# Editing a minibinder against FliK

The target is the flagellar hook-length control protein FliK from Bacillus cereus.

Target sequence: MGGNVTFNTNGPIIGTALTHITGTGNIIINTIGTYVAEFQLVATRENQFSFALNGTPIPGGRFGTGSPHSINQGTVAFTVTAVPSTLTLINNISSAGTITLSNNDGGSLTSVSASISIFQVG

Starting binder: MSVELYRRRFDTEAEAEAEAERLRAQGYQVLVEQLPLARGQRRLRWQVVYTPYTGSAKSLYAPVR

A model of the two together, with the target as the first chain:
């Protein structure tokens, strides 16, 4: 298992199916159903990341970029059949090994280095 | 399974929130999020993500650790 991206800021929340404790990499899914999740991140090296459900990379959910300081972005749909389940965004065996996210590529002020949006769609 | 998320990008939070409000009035489930920027990228850092499905939704952010 690769390292998890951790999130220190909770953005908007709608409904009760999705919970997250700041500072962790764990997004807890509390309602059976169908979900779509997307991520975007910028790191200081080329990288490969995947959403994982209960520690298992979700099929079709691994995305990469070959360029430092570029956007890696991906979207995956998945079904949750048992709750609680845990969704994570993992460094899925990037060639550079440990990946450091970057938060200053757009200018001198700090910026978001990664974001995730998750929607329950069924 | 084929489910689509739709996306619009804007230069400012105010523009994104206005579009989000318009889309919610039309019945969409909408999140407004700030995007990471690639090296040299200076614009379009606000994203409205939306879908016609009205279940739960959430967004999360990470800065540099």
């Amino acid at each position: 298992m690769g390292g998890n991206v951790t999130f220190n800021t909770n953005g908007p929340i709608i409904g009760t199916a999705l919970t997250h404790i700041t500072g962790t990499g764990n997004i807890i899914i509390n309602t059976i159903g169908t979900y779509v999740a997307e991520f975007q991140l910028v790191a200081t090296r080329e990288n490969q990341f995947s959403f994982a459900l209960n520690g298992t990379p979700i099929p079709g959910g691994r995305f990469g970029t070959g360029s430092p300081h570029s956007i890696n972005q991906g979207t995956v749909a998945f079904t949750v059949t048992a709750v609680p389940s845990t969704l994570t965004l993992i460094n899925n065996i990037s060639s550079a090994g440990t990946i450091t996210l970057s938060n200053n590529d757009g200018g001198s002020l700090t910026s978001v280095s990664a974001s995730i949006s998750i929607f329950q769609v069924g | 399974m084929s489910v689509e998320l739709y996306r619009r990008r804007f230069d400012t939070e105010a523009e994104a929130e206005a579009e989000a409000e318009r889309l919610r009035a039309q019945g969409y489930q909408v999140l407004v999020e700030q995007l990471p920027l690639a090296r040299g990228q200076r614009r379009l850092r606000w994203q409205v993500v939306y879908t016609p499905y009205t279940g739960s939704a959430k967004s999360l952010y990470a800065p540099v650790r």

All structures and binding outcomes here are computed, not measured.

## Step 1: Ala57 to Phe

Ala57, in the binder's fourth strand, makes backbone hydrogen bonds with FliK and touches its Ile14 and Phe119. Would you expect Phe to loosen the binder's hold?

Prediction: Yes, greatly. No reliable complex emerges, perhaps because the ring cannot fit beside the paired strands. The starting design remains the running best.

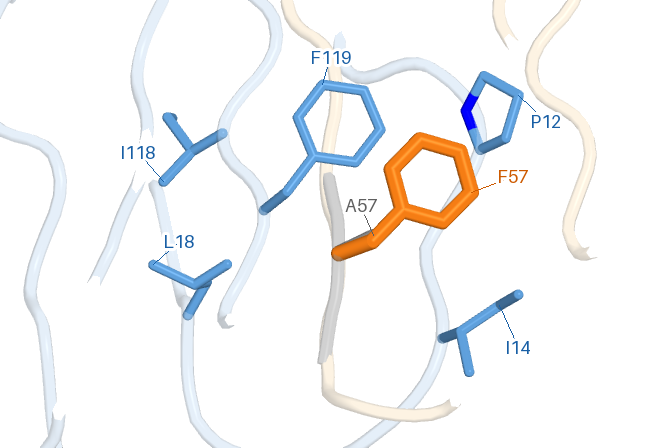
Ala57 to Phe, with the old side chain gray, the new one orange, and target residues, including Ile14 and Phe119, blue. These views use one predicted model apiece and draw its polar contacts as dashes; the discussion ignores those that don't recur across predictions.

## Step 2: Leu5 to Met, Tyr53 to Val, Leu60 to Ala, Tyr61 to Arg

Binder Leu5 touches target Val36 and Phe119, and Tyr53 meets target Val121. In the fourth strand, Leu60 contacts target Phe7 and Ile27, and Tyr61 target Thr9 and Val112. Does this variant enhance binding?

Prediction: No, it sharply reduces binding, leaving the binder's placement uncertain. Lost hydrophobic packing is plausible, but no single edit can be blamed.

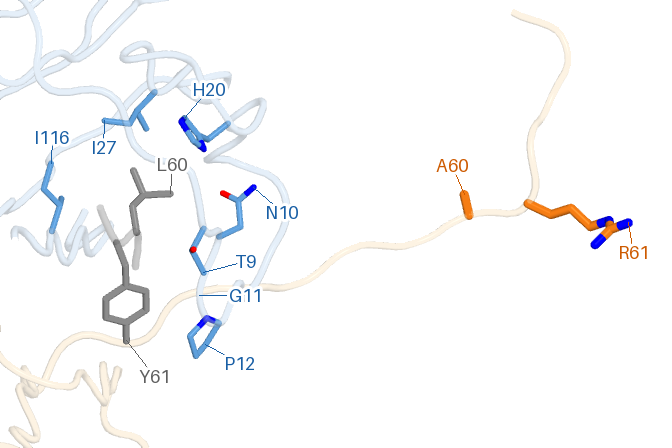
Leu60 to Ala and Tyr61 to Arg, overlaid on the earlier pose near target Thr9 and Ile27.

## Step 3: Arg7 to Gln, Pro36 to Arg, Arg39 to Lys, Lys58 to Tyr

In the binder's strands, Arg7 forms a salt bridge with target Glu38, and Lys58 hydrogen-bonds to target Asn10. Loop residues Pro36 and Arg39 touch target Val112 and His69, respectively. Would one anticipate weaker binding than the running best?

Prediction: Yes, far weaker, with no dependable bound arrangement. Removing the salt bridge or crowding the loop could contribute.

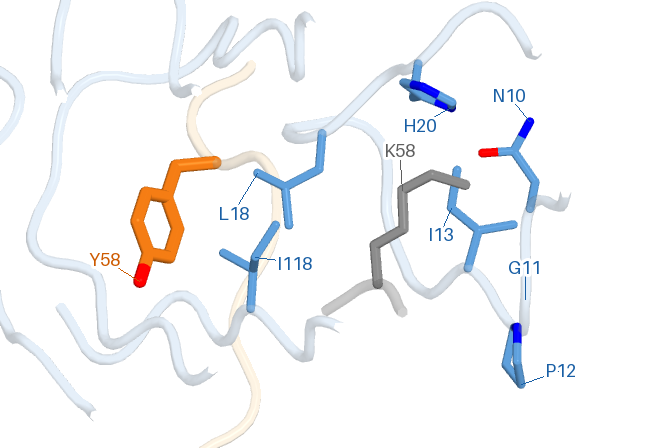
Lys58 to Tyr, overlaid on the earlier pose near target Asn10 and Leu18.

## Step 4: Ala38 to Tyr

Ala38, in a binder loop, rests against target Ser70 and Ile71. Would you expect Tyr to loosen the hold?

Prediction: No, the hold is about unchanged, and Ala stays. Tyr additionally reaches target Val42, but binder Gln47 loses its hydrogen bond to target Glu38, so gains and losses may cancel.

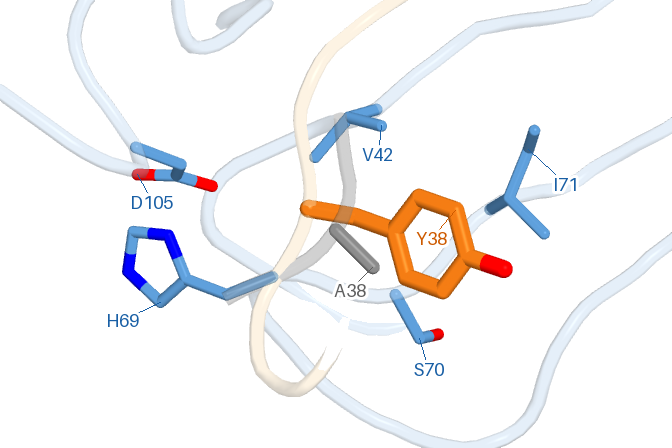
Ala38 to Tyr beside target Val42, Ser70 and Ile71.

## Step 5: Ser59 to Thr

The backbone of Ser59, in the binder's fourth strand, pairs with target Gly11 and Pro12. Does Thr enhance binding?

Prediction: Yes, it enhances binding and joins the running best. Thr keeps the pairing, packs against those residues and hydrogen-bonds to target Ser117. Its extra methyl probably fills space while orienting the hydroxyl, and its branched shape suits strands.

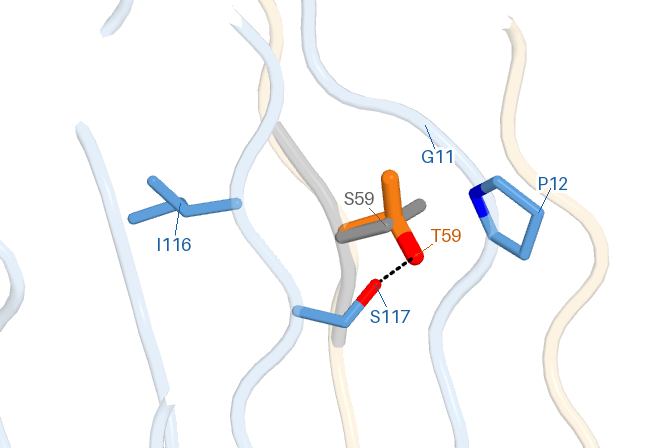
Ser59 to Thr beside target Gly11, Pro12 and Ser117.

## Step 6: Gln29 to Asn

Gln29, in the binder's second strand, touches target Phe119 and hydrogen-bonds to the backbone of target Gln120. Would one anticipate weaker binding with Asn?

Prediction: No, one would anticipate better binding, and Asn is carried forward. The shorter amide still touches Phe119 but loses the hydrogen bond, so the contacts do not explain the gain.

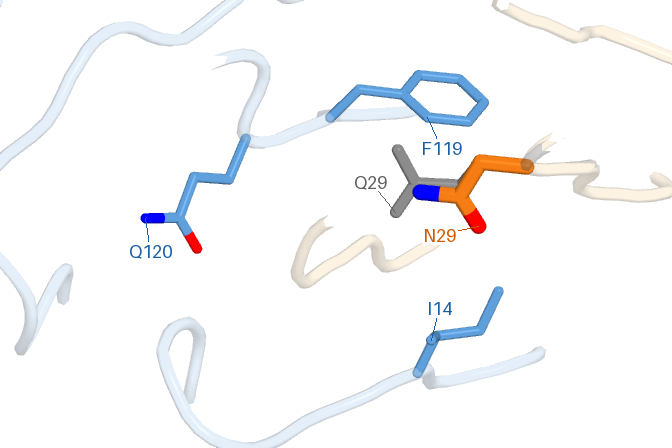
Gln29 to Asn beside target Phe119 and Gln120.

## Step 7: Val49 to Leu

Val49, in the binder's third strand, lies against target Phe119. Would you expect Leu to loosen the hold?

Prediction: No, the hold is much the same, and Val is retained. Leu meets the same ring, suggesting that either aliphatic side chain serves.

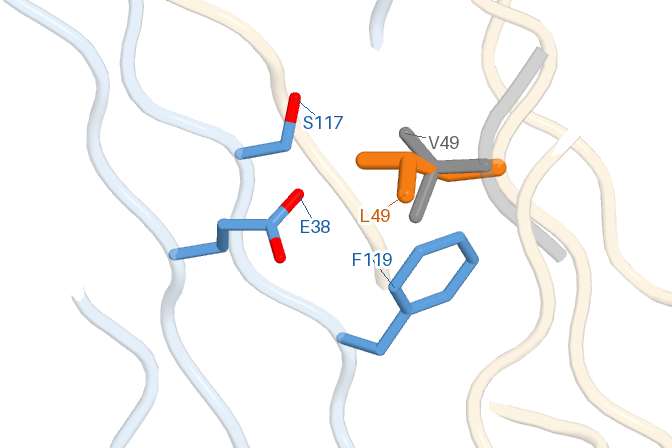
Val49 to Leu beside target Phe119.

## Step 8: Pro36 to Lys

The binder's loop residue Pro36 nestles against target strand residues Gln40, Leu41, Val42, Ser113 and Ala114, plus neighboring Val112. Does Lys enhance binding?

Prediction: No, it greatly reduces binding, and no trustworthy complex appears. A long, charged chain probably cannot replace proline's compact packing and rigidity.

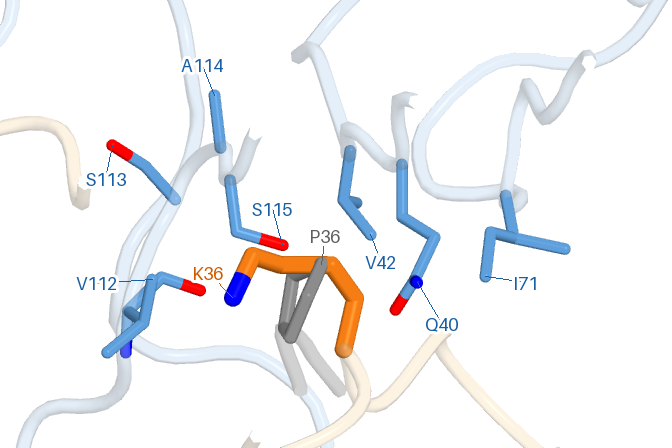
Pro36 to Lys beside target Gln40, Val42 and Val112.

## Step 9: Asn29 to Asp

Binder Asn29 touches target Phe119. Would one anticipate the Asp variant binding less well than the running best?

Prediction: Yes, much less well, without a clear binding position. Asp is nearly the same shape as Asn, so negative charge beside a nonpolar surface is the likely problem.

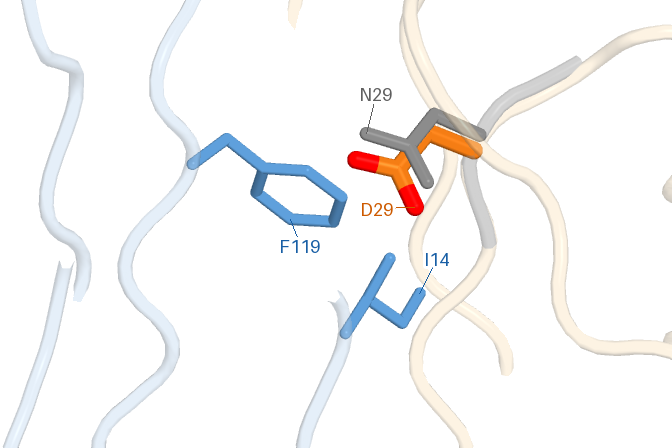
Asn29 to Asp, overlaid on the earlier pose near target Ile14 and Phe119.

## Step 10: Pro36 to Met

Binder Pro36 spans the target patch around Val42 and Val112. Would you expect uncharged Met to loosen the hold?

Prediction: Yes, severely, and the placement is again unreliable. Since Met fares like Lys, losing proline's shape or backbone constraint seems more important than charge.

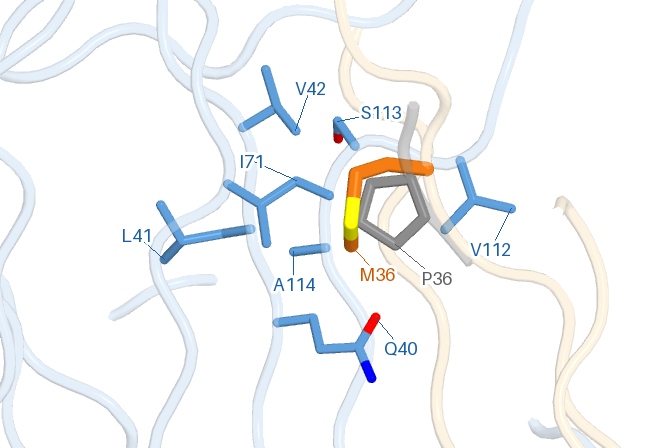
Pro36 to Met beside target Val42 and Val112.

## Step 11: Leu60 to Ser

Binder Leu60 sits among target Phe7, Asn10, His20, Ile27 and Ile116. Does Ser enhance binding?

Prediction: No, it reduces binding. Ser keeps the backbone pairing with Ile116 and hydrogen-bonds to Asn10, but no longer reaches His20 or Ile27. The polar bond apparently cannot compensate for underfilling a largely hydrophobic pocket.

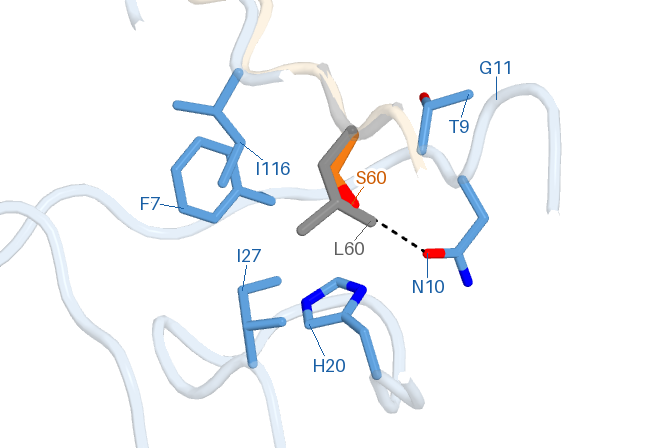
Leu60 to Ser beside target Asn10, His20 and Ile27.

## Step 12: Leu60 to Tyr

Binder Leu60 occupies that same target pocket, bordered by Phe7 and Ile27. Would one anticipate weaker binding with the larger Tyr?

Prediction: Yes, weaker binding is anticipated. Tyr reaches target Ile118 but leaves target Asn10, which also loses its hydrogen bond with binder Lys58. Together with Ser, this suggests the pocket prefers a medium-sized, nonpolar occupant.

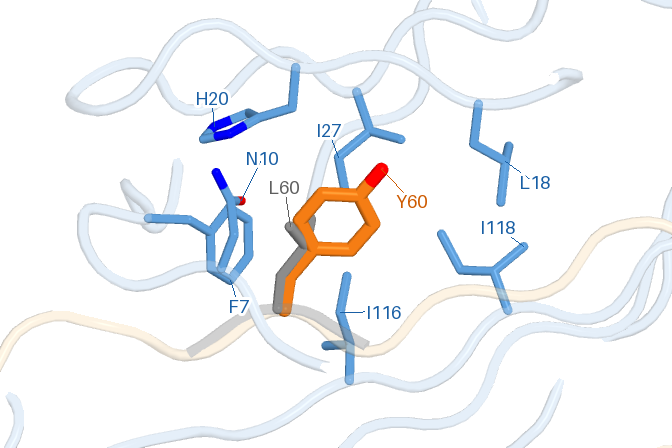
Leu60 to Tyr beside target Phe7, Asn10 and Ile118.

## Step 13: Glu33 to Asp, Leu37 to Tyr, Lys58 to Arg, Tyr61 to Phe

Second-strand Glu33 hydrogen-bonds to target Gln40, Ser115 and Ser117, near the target's like-charged Glu38. Binder Leu37, Lys58 and Tyr61 touch target Gly106, Leu18 and Thr9, respectively. Would you expect these edits to loosen the hold?

Prediction: Yes, greatly. Asp remains near Glu38 but hydrogen-bonds only to Ser117, while the other replacements preserve their contacts. Less compensation for charge repulsion may contribute, though no edit is isolated.

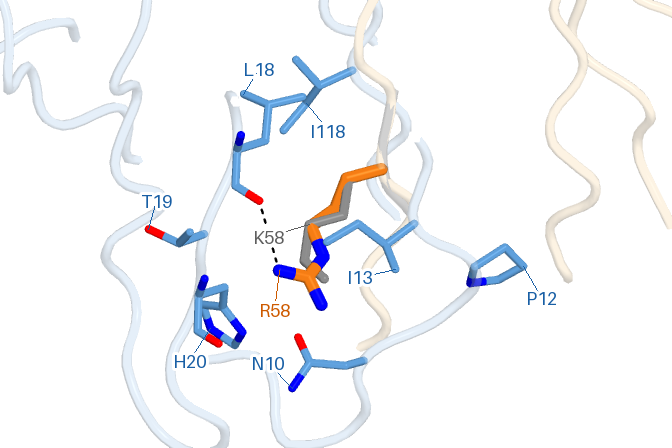
Lys58 to Arg beside target Asn10, Ile13 and Leu18.

## Step 14: Glu33 to Ile, Leu35 to Phe, Val49 to Leu, Pro63 to Glu

Binder Glu33 lies near target Glu38, and Val49 touches target Phe119. In the binder's loops, Leu35 meets target Gln40 and Pro63 meets target Asn8. Does this variant enhance binding?

Prediction: Yes, it enhances binding, and all four edits are kept. Ile33 removes the like-charge pairing, although it only grazes FliK. Phe35 adds target Ile71, while Glu63 hydrogen-bonds through its backbone to Asn8 and touches target Thr9 and Val112. Charge relief and new packing may both help. Leu49, still against Phe119, made little difference alone.

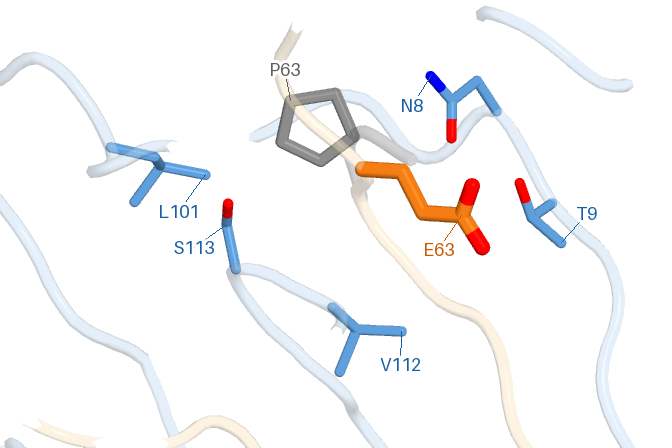
Pro63 to Glu beside target Asn8, Thr9 and Val112.

## Step 15: Val30 to Asp, Ile33 to Trp, Arg45 to Lys, Leu49 to Asp

Binder Val30, Ile33 and Arg45 only brush FliK, near its Ile14, Ser117 and Leu109, respectively. Leu49 rests on target Phe119. Would one anticipate weaker binding?

Prediction: Yes, far weaker. Trp33 spreads across target Glu38, Gln40 and Ser115 through Ser117, and Asp49 hydrogen-bonds to Ser117. However, Asp49 also brings negative charge back beside Glu38, one possible cause among these edits.

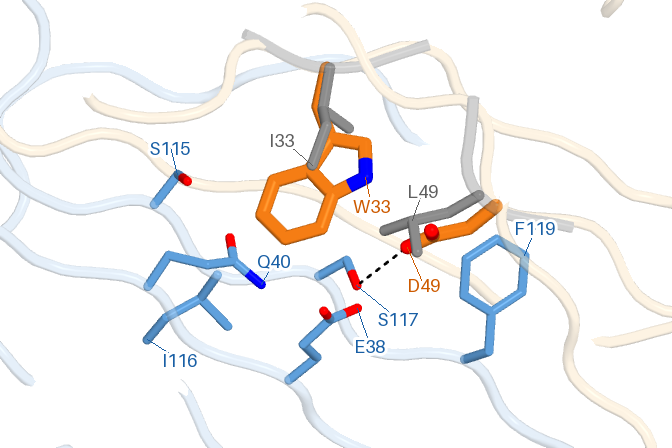
Ile33 to Trp and Leu49 to Asp beside target Glu38, Ser117 and Phe119.

## Step 16: Gln41 to Leu

Gln41, in a binder loop, scarcely reaches target Ile71. Would you expect Leu to loosen the hold?

Prediction: Yes, it loosens. Leu settles against Ile71, but binder Leu31 leaves target Pro12 and Ile14, and Arg39 loses its side-chain hydrogen bond to target His69. The local gain may shift the binder unfavorably elsewhere.

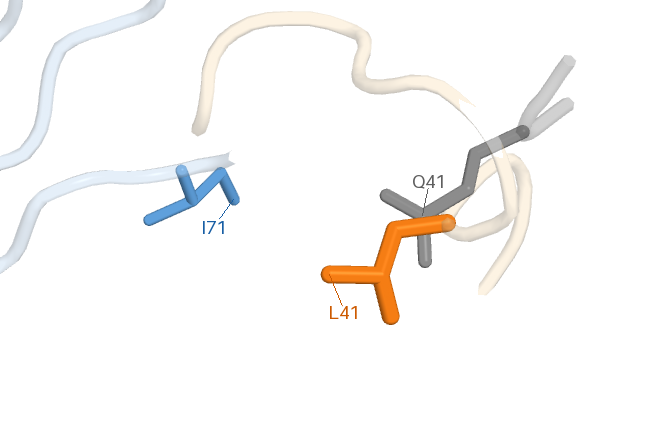
Gln41 to Leu beside target Ile71.

## Step 17: Lys58 to Val

Binder Lys58 lies against target Ile13 and Leu18 and pairs with the backbone of target Ile118. Does Val enhance binding?

Prediction: No, it reduces binding. Val adds packing against Ile118, yet binder Leu31 and Thr59 stop packing against target Pro12. Branching near the backbone might disturb how this strand sits.

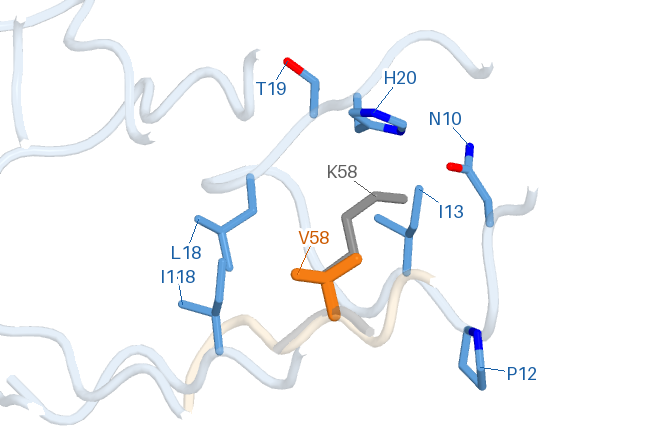
Lys58 to Val beside target Ile13, Leu18 and Ile118.

## Step 18: Glu17 to Gln

Glu17, in the binder's helix, makes no lasting contact with FliK. Would one anticipate weaker binding with Gln?

Prediction: No, comparable binding is anticipated, and Glu stays. Gln also lies away from the interface, presumably why the lost charge matters little.

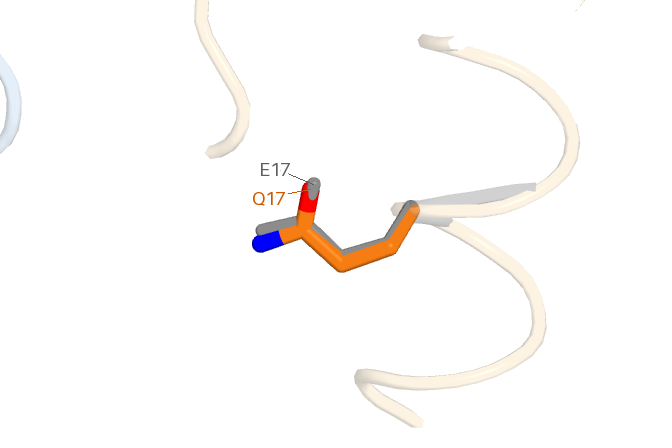
Glu17 to Gln, with no target residue near enough to draw.

## Step 19: Arg7 to Gln, Arg39 to Glu, Ala57 to Leu, Tyr61 to Arg

Binder Arg7 forms its salt bridge with target Glu38, and Arg39 touches target His69 and Asp105. Ala57 meets target Ile14, and Tyr61 target Thr9 and Val112. Would you expect these edits to loosen the hold?

Prediction: Yes, drastically, with no convincing complex. Possible causes include the missing salt bridge, an acid near Asp105, crowding at binder position 57 and the lost aromatic ring.

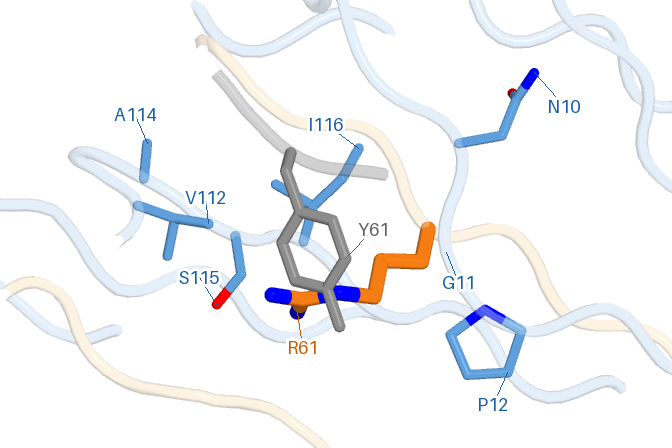
Tyr61 to Arg, overlaid on the earlier pose near target Asn10, Val112 and Ser115.

## The resulting design

The overall best carries Gln29 to Asn, Glu33 to Ile, Leu35 to Phe, Val49 to Leu, Ser59 to Thr and Pro63 to Glu. It is predicted to bind far better than the starting design, with a confidently modelled interface.

Final sequence: MSVELYRRRFDTEAEAEAEAERLRAQGYNVLVIQFPLARGQRRLRWQVLYTPYTGSAKTLYAEVR

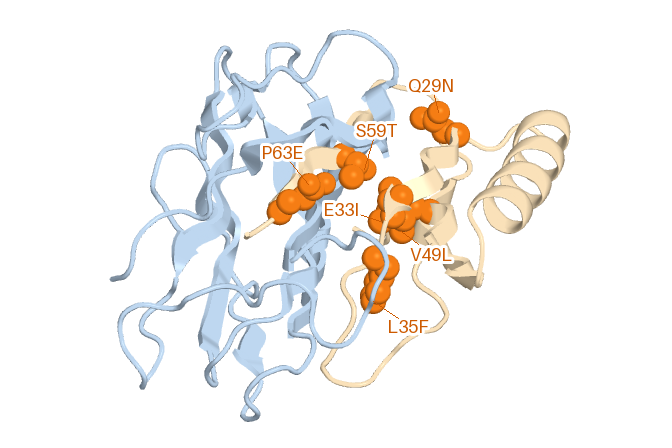
The final complex, with FliK pale blue, the binder pale orange and side chains that differ from the start as orange spheres.

## What FliK wants from a binder

The predictions favor a binder strand, positions 57 to 62, whose backbone pairs with target strands on both sides. Along it, they favor small Ala57, Lys over Val at 58, Thr59 for packing and hydrogen bonding, and medium-sized, hydrophobic Leu60. Aromatic Tyr61 and the salt-bridging Arg7 look useful, though both were changed only in groups.

Elsewhere on the binder, they favor rigid Pro36, neutral Asn29, and Val or Leu at 49 against target Phe119. Ile33, Phe35 and Glu63 are supported only as part of a combination.

They argue against bulk at binder position 57, Ser or Tyr at 60, flexible replacements for Pro36, Leu at 41, Asp at 29 and, more tentatively, acids facing target Glu38.